# Working through a nanobody interface with a PadR regulator

The target was a bacterial PadR family transcriptional regulator.

Target sequence: MAAVESDRLYGTLNLLVLQTLEQGRRHGLAILREIEAAATSLKIEEGALYPALHRLERDGCLEGEWGLSESRRRAKFYRLTDRGRQRLRGEVESWVDHTRAVAAVLGLELELAAGVSA

Starting nanobody, numbered sequentially along the chain: QVQLVESGGGLVQPGGSLRLSCAASGFTFENFPMTWVRQAPGKGPEWIAVISLDESEYRTDSTKGRFTISRDNAKNTLYLQMTSLKPEDTALYYCAKVRYGLMDDDIEYRGPGTQVTVSS

Backbone model:
């Protein structure tokens, strides 16, 4: 099974980052590890994560804070803001709409699990 | 191949100033946070400052207000402007590529460093 490269993740990495942070604040390594653990076919390139985090923070969707990890190392932690939660809902909706449109053109029938409203 | 090469160190009197440079190659410099670290004789490494893709994110308390980290992405160069230098600033200064969480143990690569000696 071929890994999905960051080129194919372009435009969706924001969604994945936001989804990971809905459950609580994380530092960058934890975000990366959790995305890759949830979808073992995904491989996130180092040079893609930091620009995504930076853009989301500048857009007011994340807040960053320096703190200590469980291993007592200094790390920058990110948490979702209210604007970030609103952005996540919109990104999920947009992704679902896009996926259904592509499937229709391809003549495919897709069934997506409910979870968008949670 | 990642390369980081520091320059600008030297001997300086207390109260003096130095500007350190770090020339970077072998990776997409503008996509990574970068950091300056120092190591004094007989001591462990100390994070001095971290710069994000366009602005400073962290500076250690011991150098706050005296040291300024900056970067020029067009030239793949990281800078540390040091002022009001004190004897306790004597150390080997090196730049590092930050990999994930901006933690000491997450330094993937560092340069060989440039020596700063503050002495009368």
């Amino acid at each position: 099974m071929a890994a999905v490269e960051s080129d194919r993740l372009y435009g969706t990495l924001n969604l994945l980052v936001l989804q990971t942070l809905e459950q609580g604040r994380r530092h960058g390594l934890a975000i990366l590890r959790e995305i890759e653990a949830a979808a073992t076919s995904l491989k996130i390139e180092e040079g893609a994560l930091y620009p995504a985090l930076h853009r989301l923070e500048r857009d007011g969707c994340l807040e960053g804070e320096w703190g200590l990890s469980e291993s007592r190392r200094r790390a920058k932690f990110y948490r979702l803001t209210d604007r970030g939660r609103q952005r996540l809902r919109g990104e999920v909706e947009s992704w679902v709409d896009h996926t259904r449109a592509v499937a229709a053109v391809l003549g495919l029938e897709l069934e997506l699990a409910a979870g968008v409203s949670a | 191949q990642v390369q980081l090469v520091e320059s600008g160190g030297g001997l300086v009197q207390p109260g003096g100033s130095l500007r350190l440079s770090c020339a970077a190659s072998g990776f997409t410099f503008e996509n990574f946070p970068m950091t300056w670290v120092r190591q004094a004789p007989g001591k462990g490494p100390e994070w001095i400052a971290v710069i994000s893709l366009d602005e400073s994110e962290y500076r250690t308390d011991s150098t706050k207000g005296r040291f300024t980290i900056s970067r020029d992405n067009a030239k793949n160069t990281l800078y540390l402007q040091m002022t009001s230098l004190k004897p306790e600033d004597t150390a080997l200064y090196y730049c590092a590529k930050v990999r994930y969480g901006l933690m000491d143990d997450d330094i993937e690569y560092r340069g060989p460093g440039t020596q700063v000696t503050v002495s009368s």

All structures and outcomes here were computed from predicted interfaces, not measured.

## 1. Positions 33 and 100

With valine in place of Pro33 and isoleucine in place of Tyr100, the nanobody scored far below the parent sequence, here the starting design. Pro33 in CDR1 had rested on target Tyr50. Tyr100 in CDR3 had lain against target Leu29, Leu32 and Glu46, its backbone hydrogen bonding to Tyr50. The variant had no reliable pose, so neither replacement could be singled out.

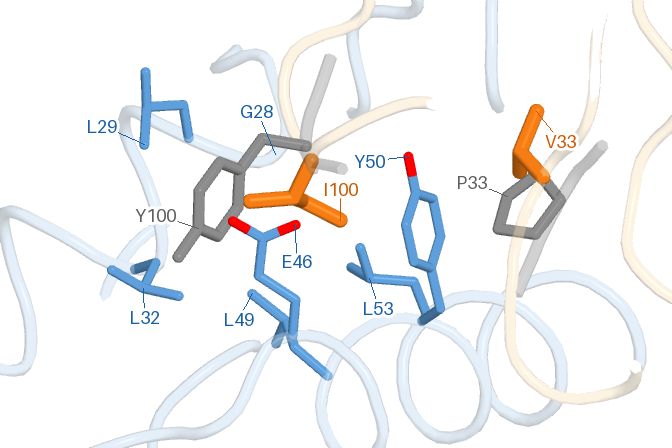
Isoleucine 100 and valine 33 near target Leu29, Glu46 and Tyr50, with old side chains gray, new ones orange and target residues blue. In every panel, a dashed line is a polar contact in that particular model; the text follows the consensus of the predictions, so the two can differ.

## 2. Positions 53, 100 and 102

Valine in place of Leu53, leucine in place of Tyr100 and methionine in place of Leu102 were predicted to diminish binding greatly. Binder Leu53 had covered target Tyr50, Pro51 and His54, while Leu102 had touched target Trp66. All the new side chains were hydrophobic, yet the nanobody could no longer be placed with confidence.

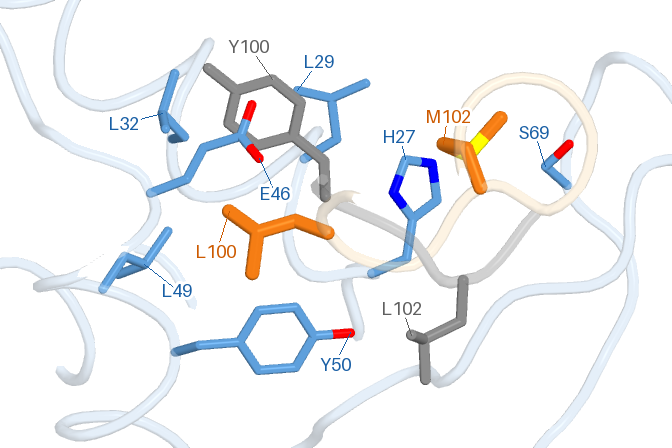
Leucine 100 and methionine 102, with target His27, Leu29, Glu46 and Tyr50.

## 3. Positions 58 and 100

A variant with glutamine in place of Tyr58 and phenylalanine in place of Tyr100 was much less likely to bind, by the model. Tyr58 in CDR2 had leaned on target Trp66 and Arg74 and hydrogen bonded to the latter. Glutamine gave up an aromatic ring and phenylalanine only a hydroxyl, but without a dependable pose their costs stayed unclear.

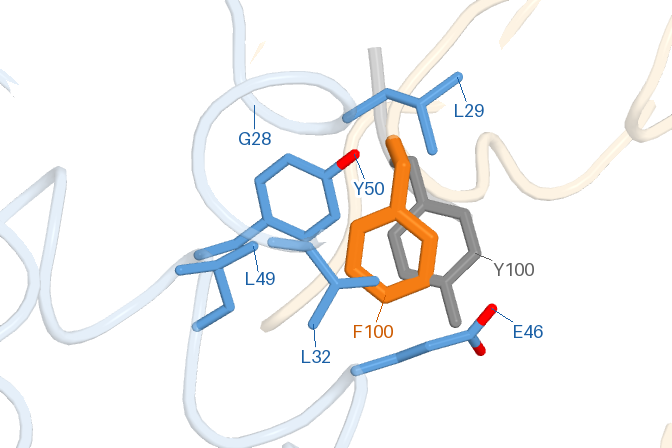
Phenylalanine in place of Tyr100, beside target Leu29, Leu32, Glu46 and Tyr50.

## 4. Positions 100, 103 and 105

Lysine in place of Tyr100, glycine in place of Met103 and glutamate in place of Asp105 scored far below the parent sequence. Met103 had contacted target His27, Arg73, Arg74 and Ala75, and Asp105 had formed a salt bridge with Arg73. No convincing complex emerged, perhaps because CDR3 lost two substantial packing surfaces at once.

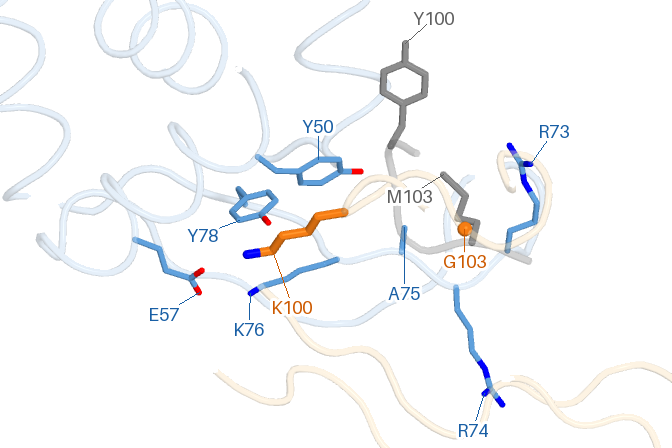
Lysine 100 and glycine 103, overlaid on the earlier pose near target Tyr50, Arg73 and Arg74.

## 5. Positions 54, 99 and 103

Given leucine in place of Asp54, histidine in place of Arg99 and glutamine in place of Met103, the nanobody was predicted to bind far more weakly. Asp54 had paired with target Arg58, and Arg99 with target Glu46. Removing the charges behind both salt bridges may have hurt, although the new pose was too uncertain to tell.

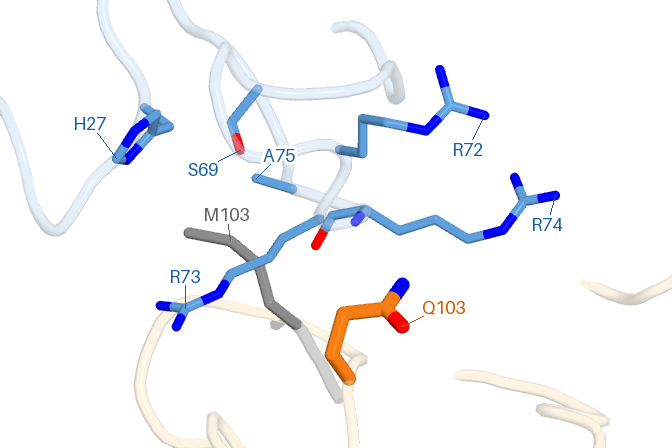
Glutamine in place of Met103, among target His27, Arg73, Arg74 and Ala75.

## 6. Positions 57 and 99

Glutamine in place of Glu57 and asparagine in place of Arg99 sharply diminished predicted binding. Binder Glu57 had formed a salt bridge with target Lys76, as Arg99 had with target Glu46. Neutral amides can hydrogen bond but cannot complete an ion pair, which possibly contributed to the lack of a credible pose.

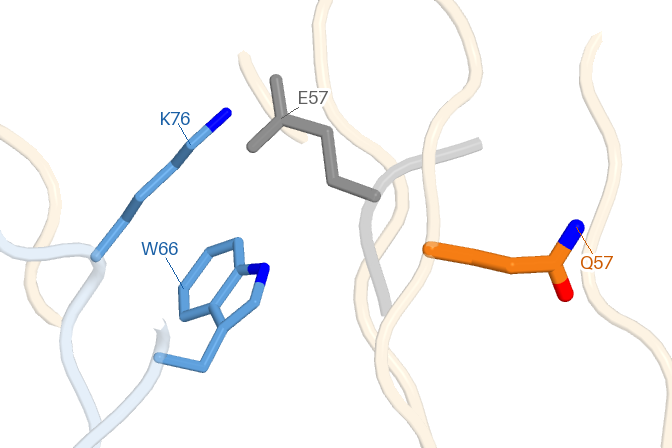
Glutamine in place of binder Glu57, with target Trp66 and Lys76.

## 7. Positions 100 and 105

With glycine in place of Tyr100 and tryptophan in place of Asp105, the variant scored about level with the parent sequence, which was retained. Gly100 kept the backbone hydrogen bond to target Tyr50 and added bonds to the main chain of target Gly28 and Leu29. Trp105 lay against target Arg73 instead of forming a salt bridge, and binder Leu102 reached target His27. These gains may have offset the missing tyrosine ring.

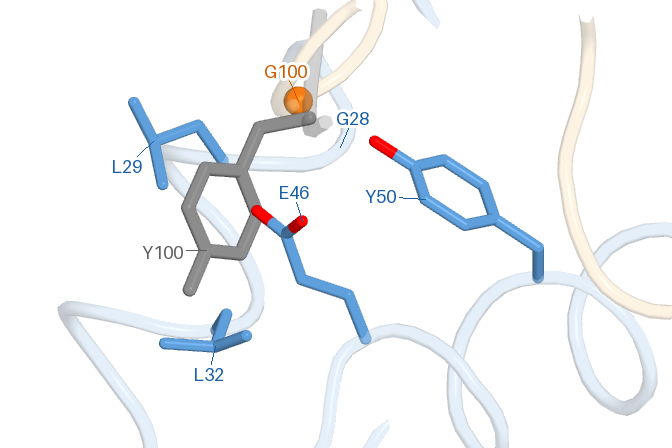
Glycine in place of Tyr100, near target Gly28, Leu29 and Tyr50.

## 8. Positions 57 and 105

Aspartate in place of Glu57 and glutamate in place of Asp105 were predicted to boost binding, and this variant became the parent sequence. The shorter Asp57 kept the salt bridge to target Lys76 and now packed against target Trp66 as well as hydrogen bonding to it. Glu105 had no consistent partner, losing the bridge to target Arg73. The contacts hinted that position 57 helped, but the replacements were not tested separately.

CDR3 also sat differently in this model, with binder Tyr100 now against target Tyr50, Trp66, Lys76 and Tyr78.

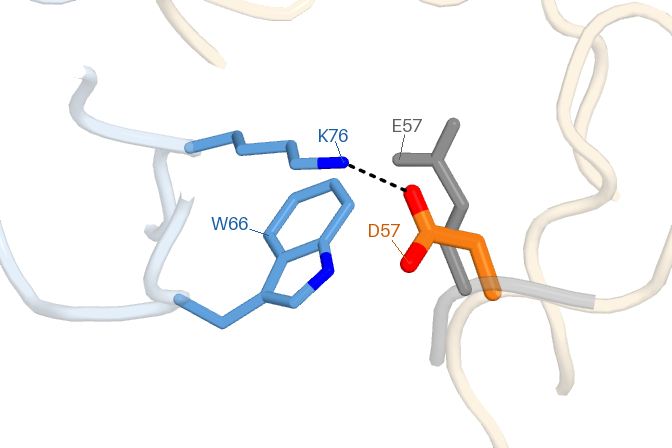
Aspartate in place of binder Glu57, with target Trp66 and Lys76.

## 9. Positions 57, 58 and 100

Glutamate in place of Asp57, asparagine in place of Tyr58 and arginine in place of Tyr100 made binding much less likely, by the model. Both binder tyrosines had touched target Trp66, so the variant removed aromatic neighbors of that ring while also reverting position 57. That was a plausible cost, though no trustworthy pose confirmed it.

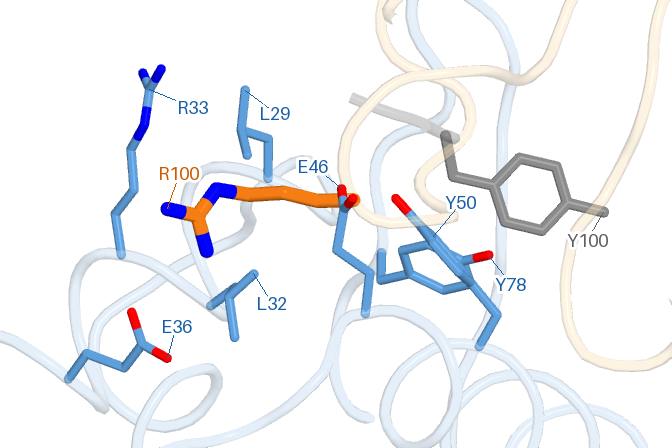
Arginine in place of Tyr100, overlaid on the earlier pose with target Leu29, Glu46 and Tyr50.

## 10. Positions 52 and 100

A variant carrying aspartate in place of Ser52 and alanine in place of Tyr100 was predicted to bind more weakly. Ser52 had only grazed target His54, whereas Asp52 hydrogen bonded to it and paired with target Lys76. Ala100 made backbone hydrogen bonds to target Leu29, Glu46 and Tyr50. However, target Trp66 lost packing from binder Trp47, Asp57 and the old tyrosine, and binder Asp54 lost its bond to His54. Those losses apparently outweighed the gains.

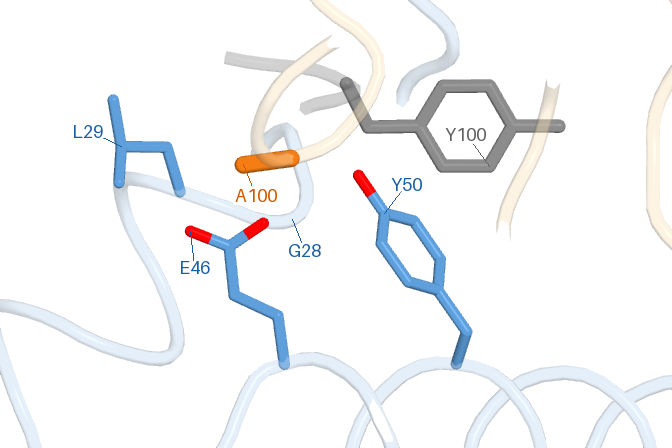
Alanine in place of Tyr100 near target Leu29, Glu46 and Tyr50, with the old binder overlaid on the new pose.

## 11. Positions 50 and 101

Glutamate in place of Val50 and arginine in place of Gly101 scored far below the parent sequence. Glu50 still touched target Trp66, but put a charge where a nonpolar side chain had been. Gly101 had only brushed the target, while Arg101 pressed against the likewise positive target Lys76. Either mismatch could have contributed.

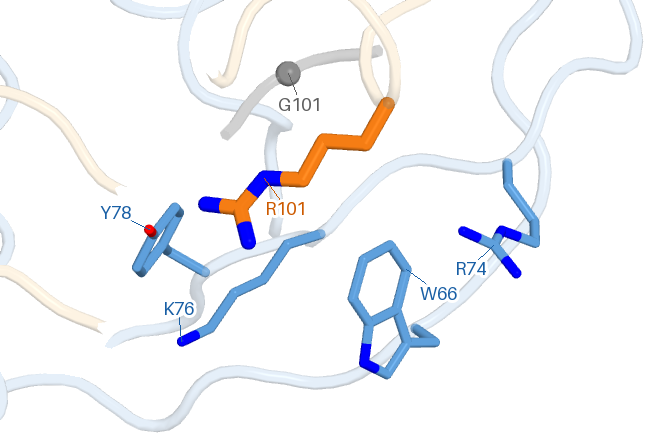
Arginine in place of Gly101 near target Trp66, Arg74 and Lys76, with the old binder overlaid on the new pose.

## 12. Positions 53 and 58

With isoleucine in place of Leu53 and asparagine in place of Tyr58, predicted binding was much weaker. Ile53 kept target Pro51 and His54 and added Tyr50, but Asn58 held neither of tyrosine's partners, target Trp66 and Arg74. Binder Trp47 also left Trp66, while binder Arg59 moved onto it, close to the positive Arg74. Loss of the tyrosine ring seemed the likelier cause.

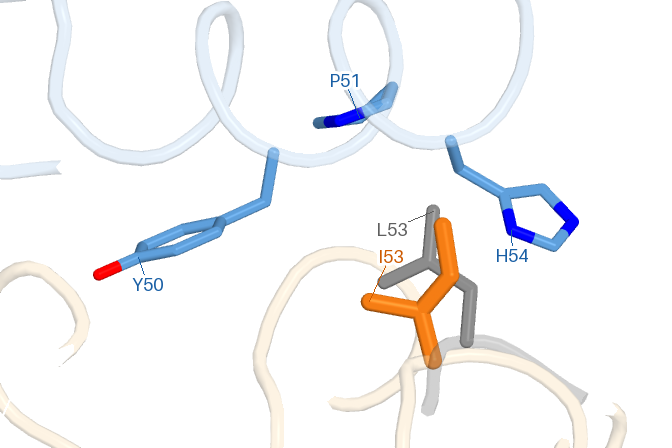
Isoleucine in place of binder Leu53, with target Tyr50, Pro51 and His54.

## 13. Positions 53 and 102

Isoleucine in place of Leu53, this time with lysine in place of Leu102, left the nanobody far less likely to bind, by the model. Leu102 had sat loosely near target Leu29, Arg73 and Arg74. Those arginines might repel a lysine, but no firm pose was found, and the isoleucine shared with the previous variant could not be cleared of blame.

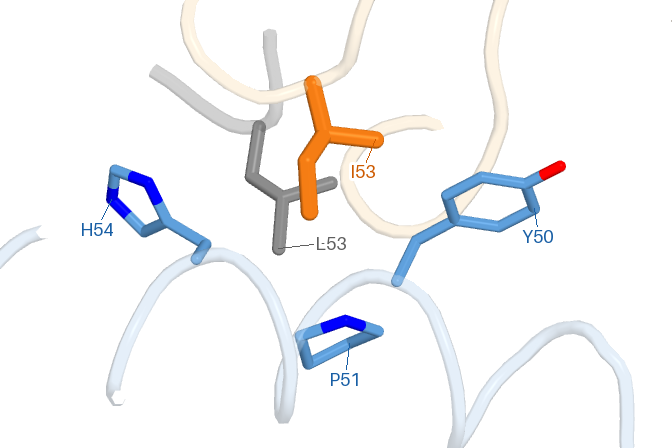
Target Tyr50, Pro51 and His54 around isoleucine in place of binder Leu53.

## 14. Positions 57, 58 and 105

Glutamine in place of Asp57, serine in place of Tyr58 and aspartate in place of Glu105 were predicted to diminish binding severely. Gln57 lost the salt bridge to target Lys76 and scarcely reached target Trp66. Ser58 still touched Trp66 and hydrogen bonded to target Arg74, but offered much less surface than tyrosine. Position 105 stayed unengaged, suggesting that the damage arose in CDR2.

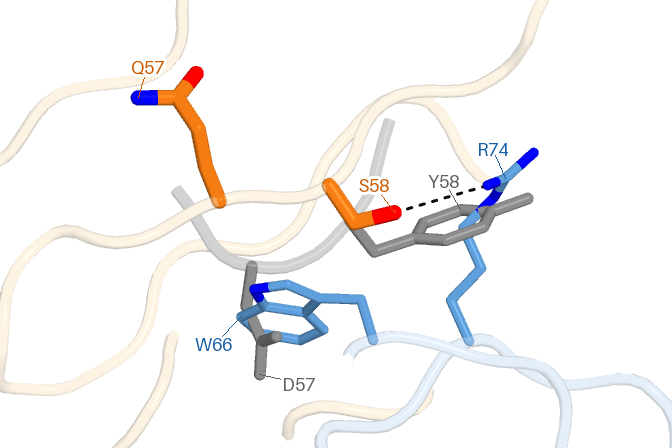
Serine 58 and glutamine 57 near target Trp66 and Arg74, with the old binder overlaid on the new pose.

## 15. Positions 102 and 103

The variant with glutamine in place of Leu102 and glutamate in place of Met103 scored far below the parent sequence. Position 102 made only glancing contacts before and after. Met103 had bonded backbone to backbone with target Arg74, whereas Glu103 merely skimmed target Ser71. Binder Trp47 and Asp57 also stopped packing against target Trp66, so the more polar loop may have unsettled the wider interface.

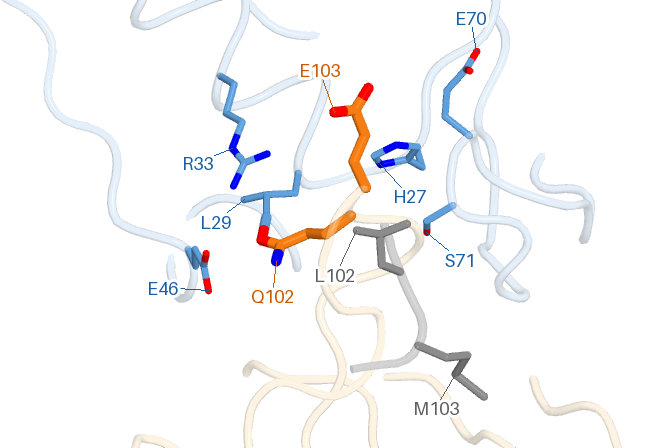
Glutamine 102 and glutamate 103 near target His27, Leu29 and Ser71, with the old binder overlaid on the new pose.

## 16. Positions 50, 54 and 99

Aspartate in place of Val50, arginine in place of Asp54 and valine in place of Arg99 gave far weaker predicted binding. The original residues had met target Trp66, Arg58 and Glu46, respectively. Charging a hydrophobic contact while removing two salt bridges was probably costly, though the complex was too uncertain to inspect.

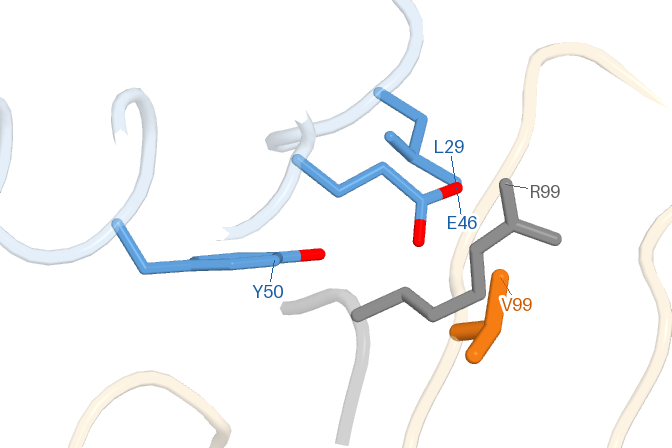
Valine in place of Arg99, with target Leu29, Glu46 and Tyr50.

## 17. Positions 52 and 100

With asparagine in place of Ser52 and glycine in place of Tyr100, the model rated binding much less likely. Ser52 had hardly touched target His54, while Tyr100 had lain among target Tyr50, Trp66 and Tyr78. Glycine had been tolerated in variant 7, in a different background. With no reliable pose here, the contacts did not explain the difference.

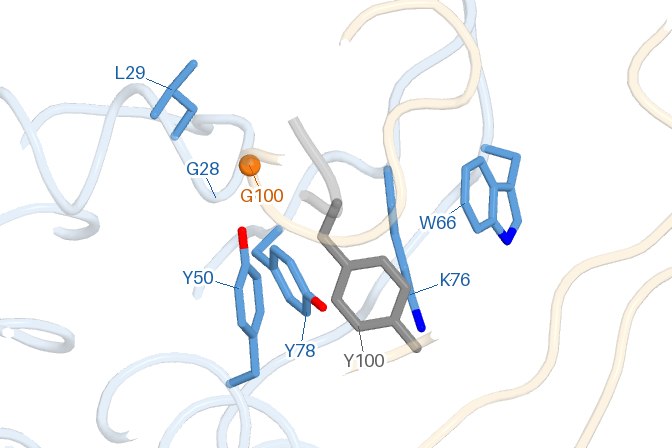
Glycine in place of Tyr100, overlaid on the earlier pose with target Tyr50, Trp66 and Tyr78.

## 18. Positions 32, 99 and 100

Given tyrosine in place of Phe32, proline in place of Arg99 and leucine in place of Tyr100, the nanobody was predicted to bind more tightly, and all three replacements were kept. Tyr32 preserved the packing against target Glu46, Gly47 and Tyr50 and added a hydrogen bond to the Gly47 backbone. Pro99 gave up the salt bridge to target Glu46 but retained a backbone bond to Tyr50.

Leu100 nestled among target Gly28, Leu29, Glu46, Leu49 and Tyr50, bonding to the main chain of the first two. Binder Val98 and Met103 gained packing against target Trp66 as Asp57 lost it. Proline may have shaped the loop for this fit, but no replacement was isolated, and leucine 100 had also appeared in the low-scoring variant 2.

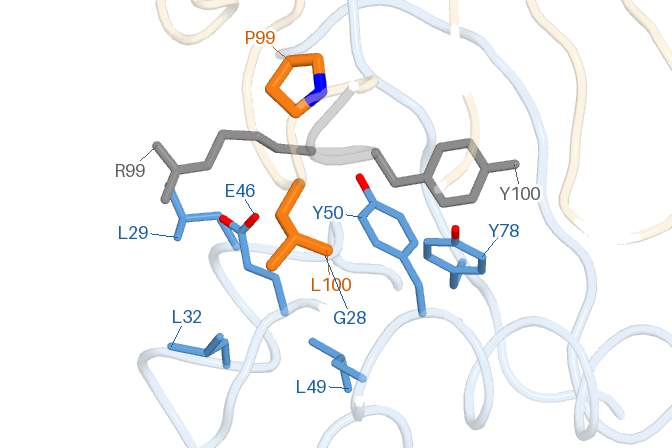
Leucine 100 and proline 99, with target Gly28, Leu29, Glu46, Leu49 and Tyr50.

## What the predictions favored

Variant 18 was the best overall, combining Tyr32, Pro99 and Leu100 with the inherited Asp57 and Glu105. It scored far above the starting design, with moderate confidence in its predicted interface.

Final sequence: QVQLVESGGGLVQPGGSLRLSCAASGFTFENYPMTWVRQAPGKGPEWIAVISLDESDYRTDSTKGRFTISRDNAKNTLYLQMTSLKPEDTALYYCAKVPLGLMDEDIEYRGPGTQVTVSS

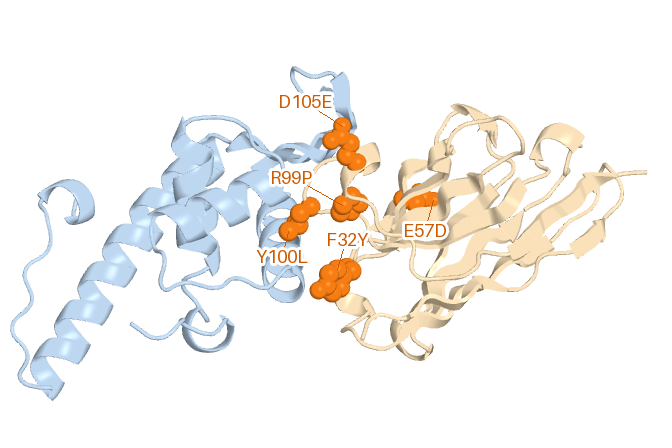
The whole final complex, with the target pale blue, the binder pale orange and side chains that differ from the start as orange spheres.

The predictions favored covering two target aromatics. Around target Tyr50 and its helix, that meant an aromatic ring at binder position 32, with nonpolar Pro33 and Leu53. Leucine suited position 100 alongside Tyr32 and Pro99, its backbone bonding to target Gly28, Leu29 and Tyr50. Around target Trp66, the model preferred hydrophobic or aromatic side chains: binder Trp47, Val50, Tyr58, Val98 and Met103. Acidic binder Asp104 and Glu105 complemented target Arg74 and Arg73 in the final complex.

The predictions argued against small polar residues at binder position 58, acids at 50, positive charges at 100 to 102, and giving up Met103 or the acids at 54 and 57. Every variant combined replacements, so these preferences are best treated as dependent on their neighbors, especially in CDR3.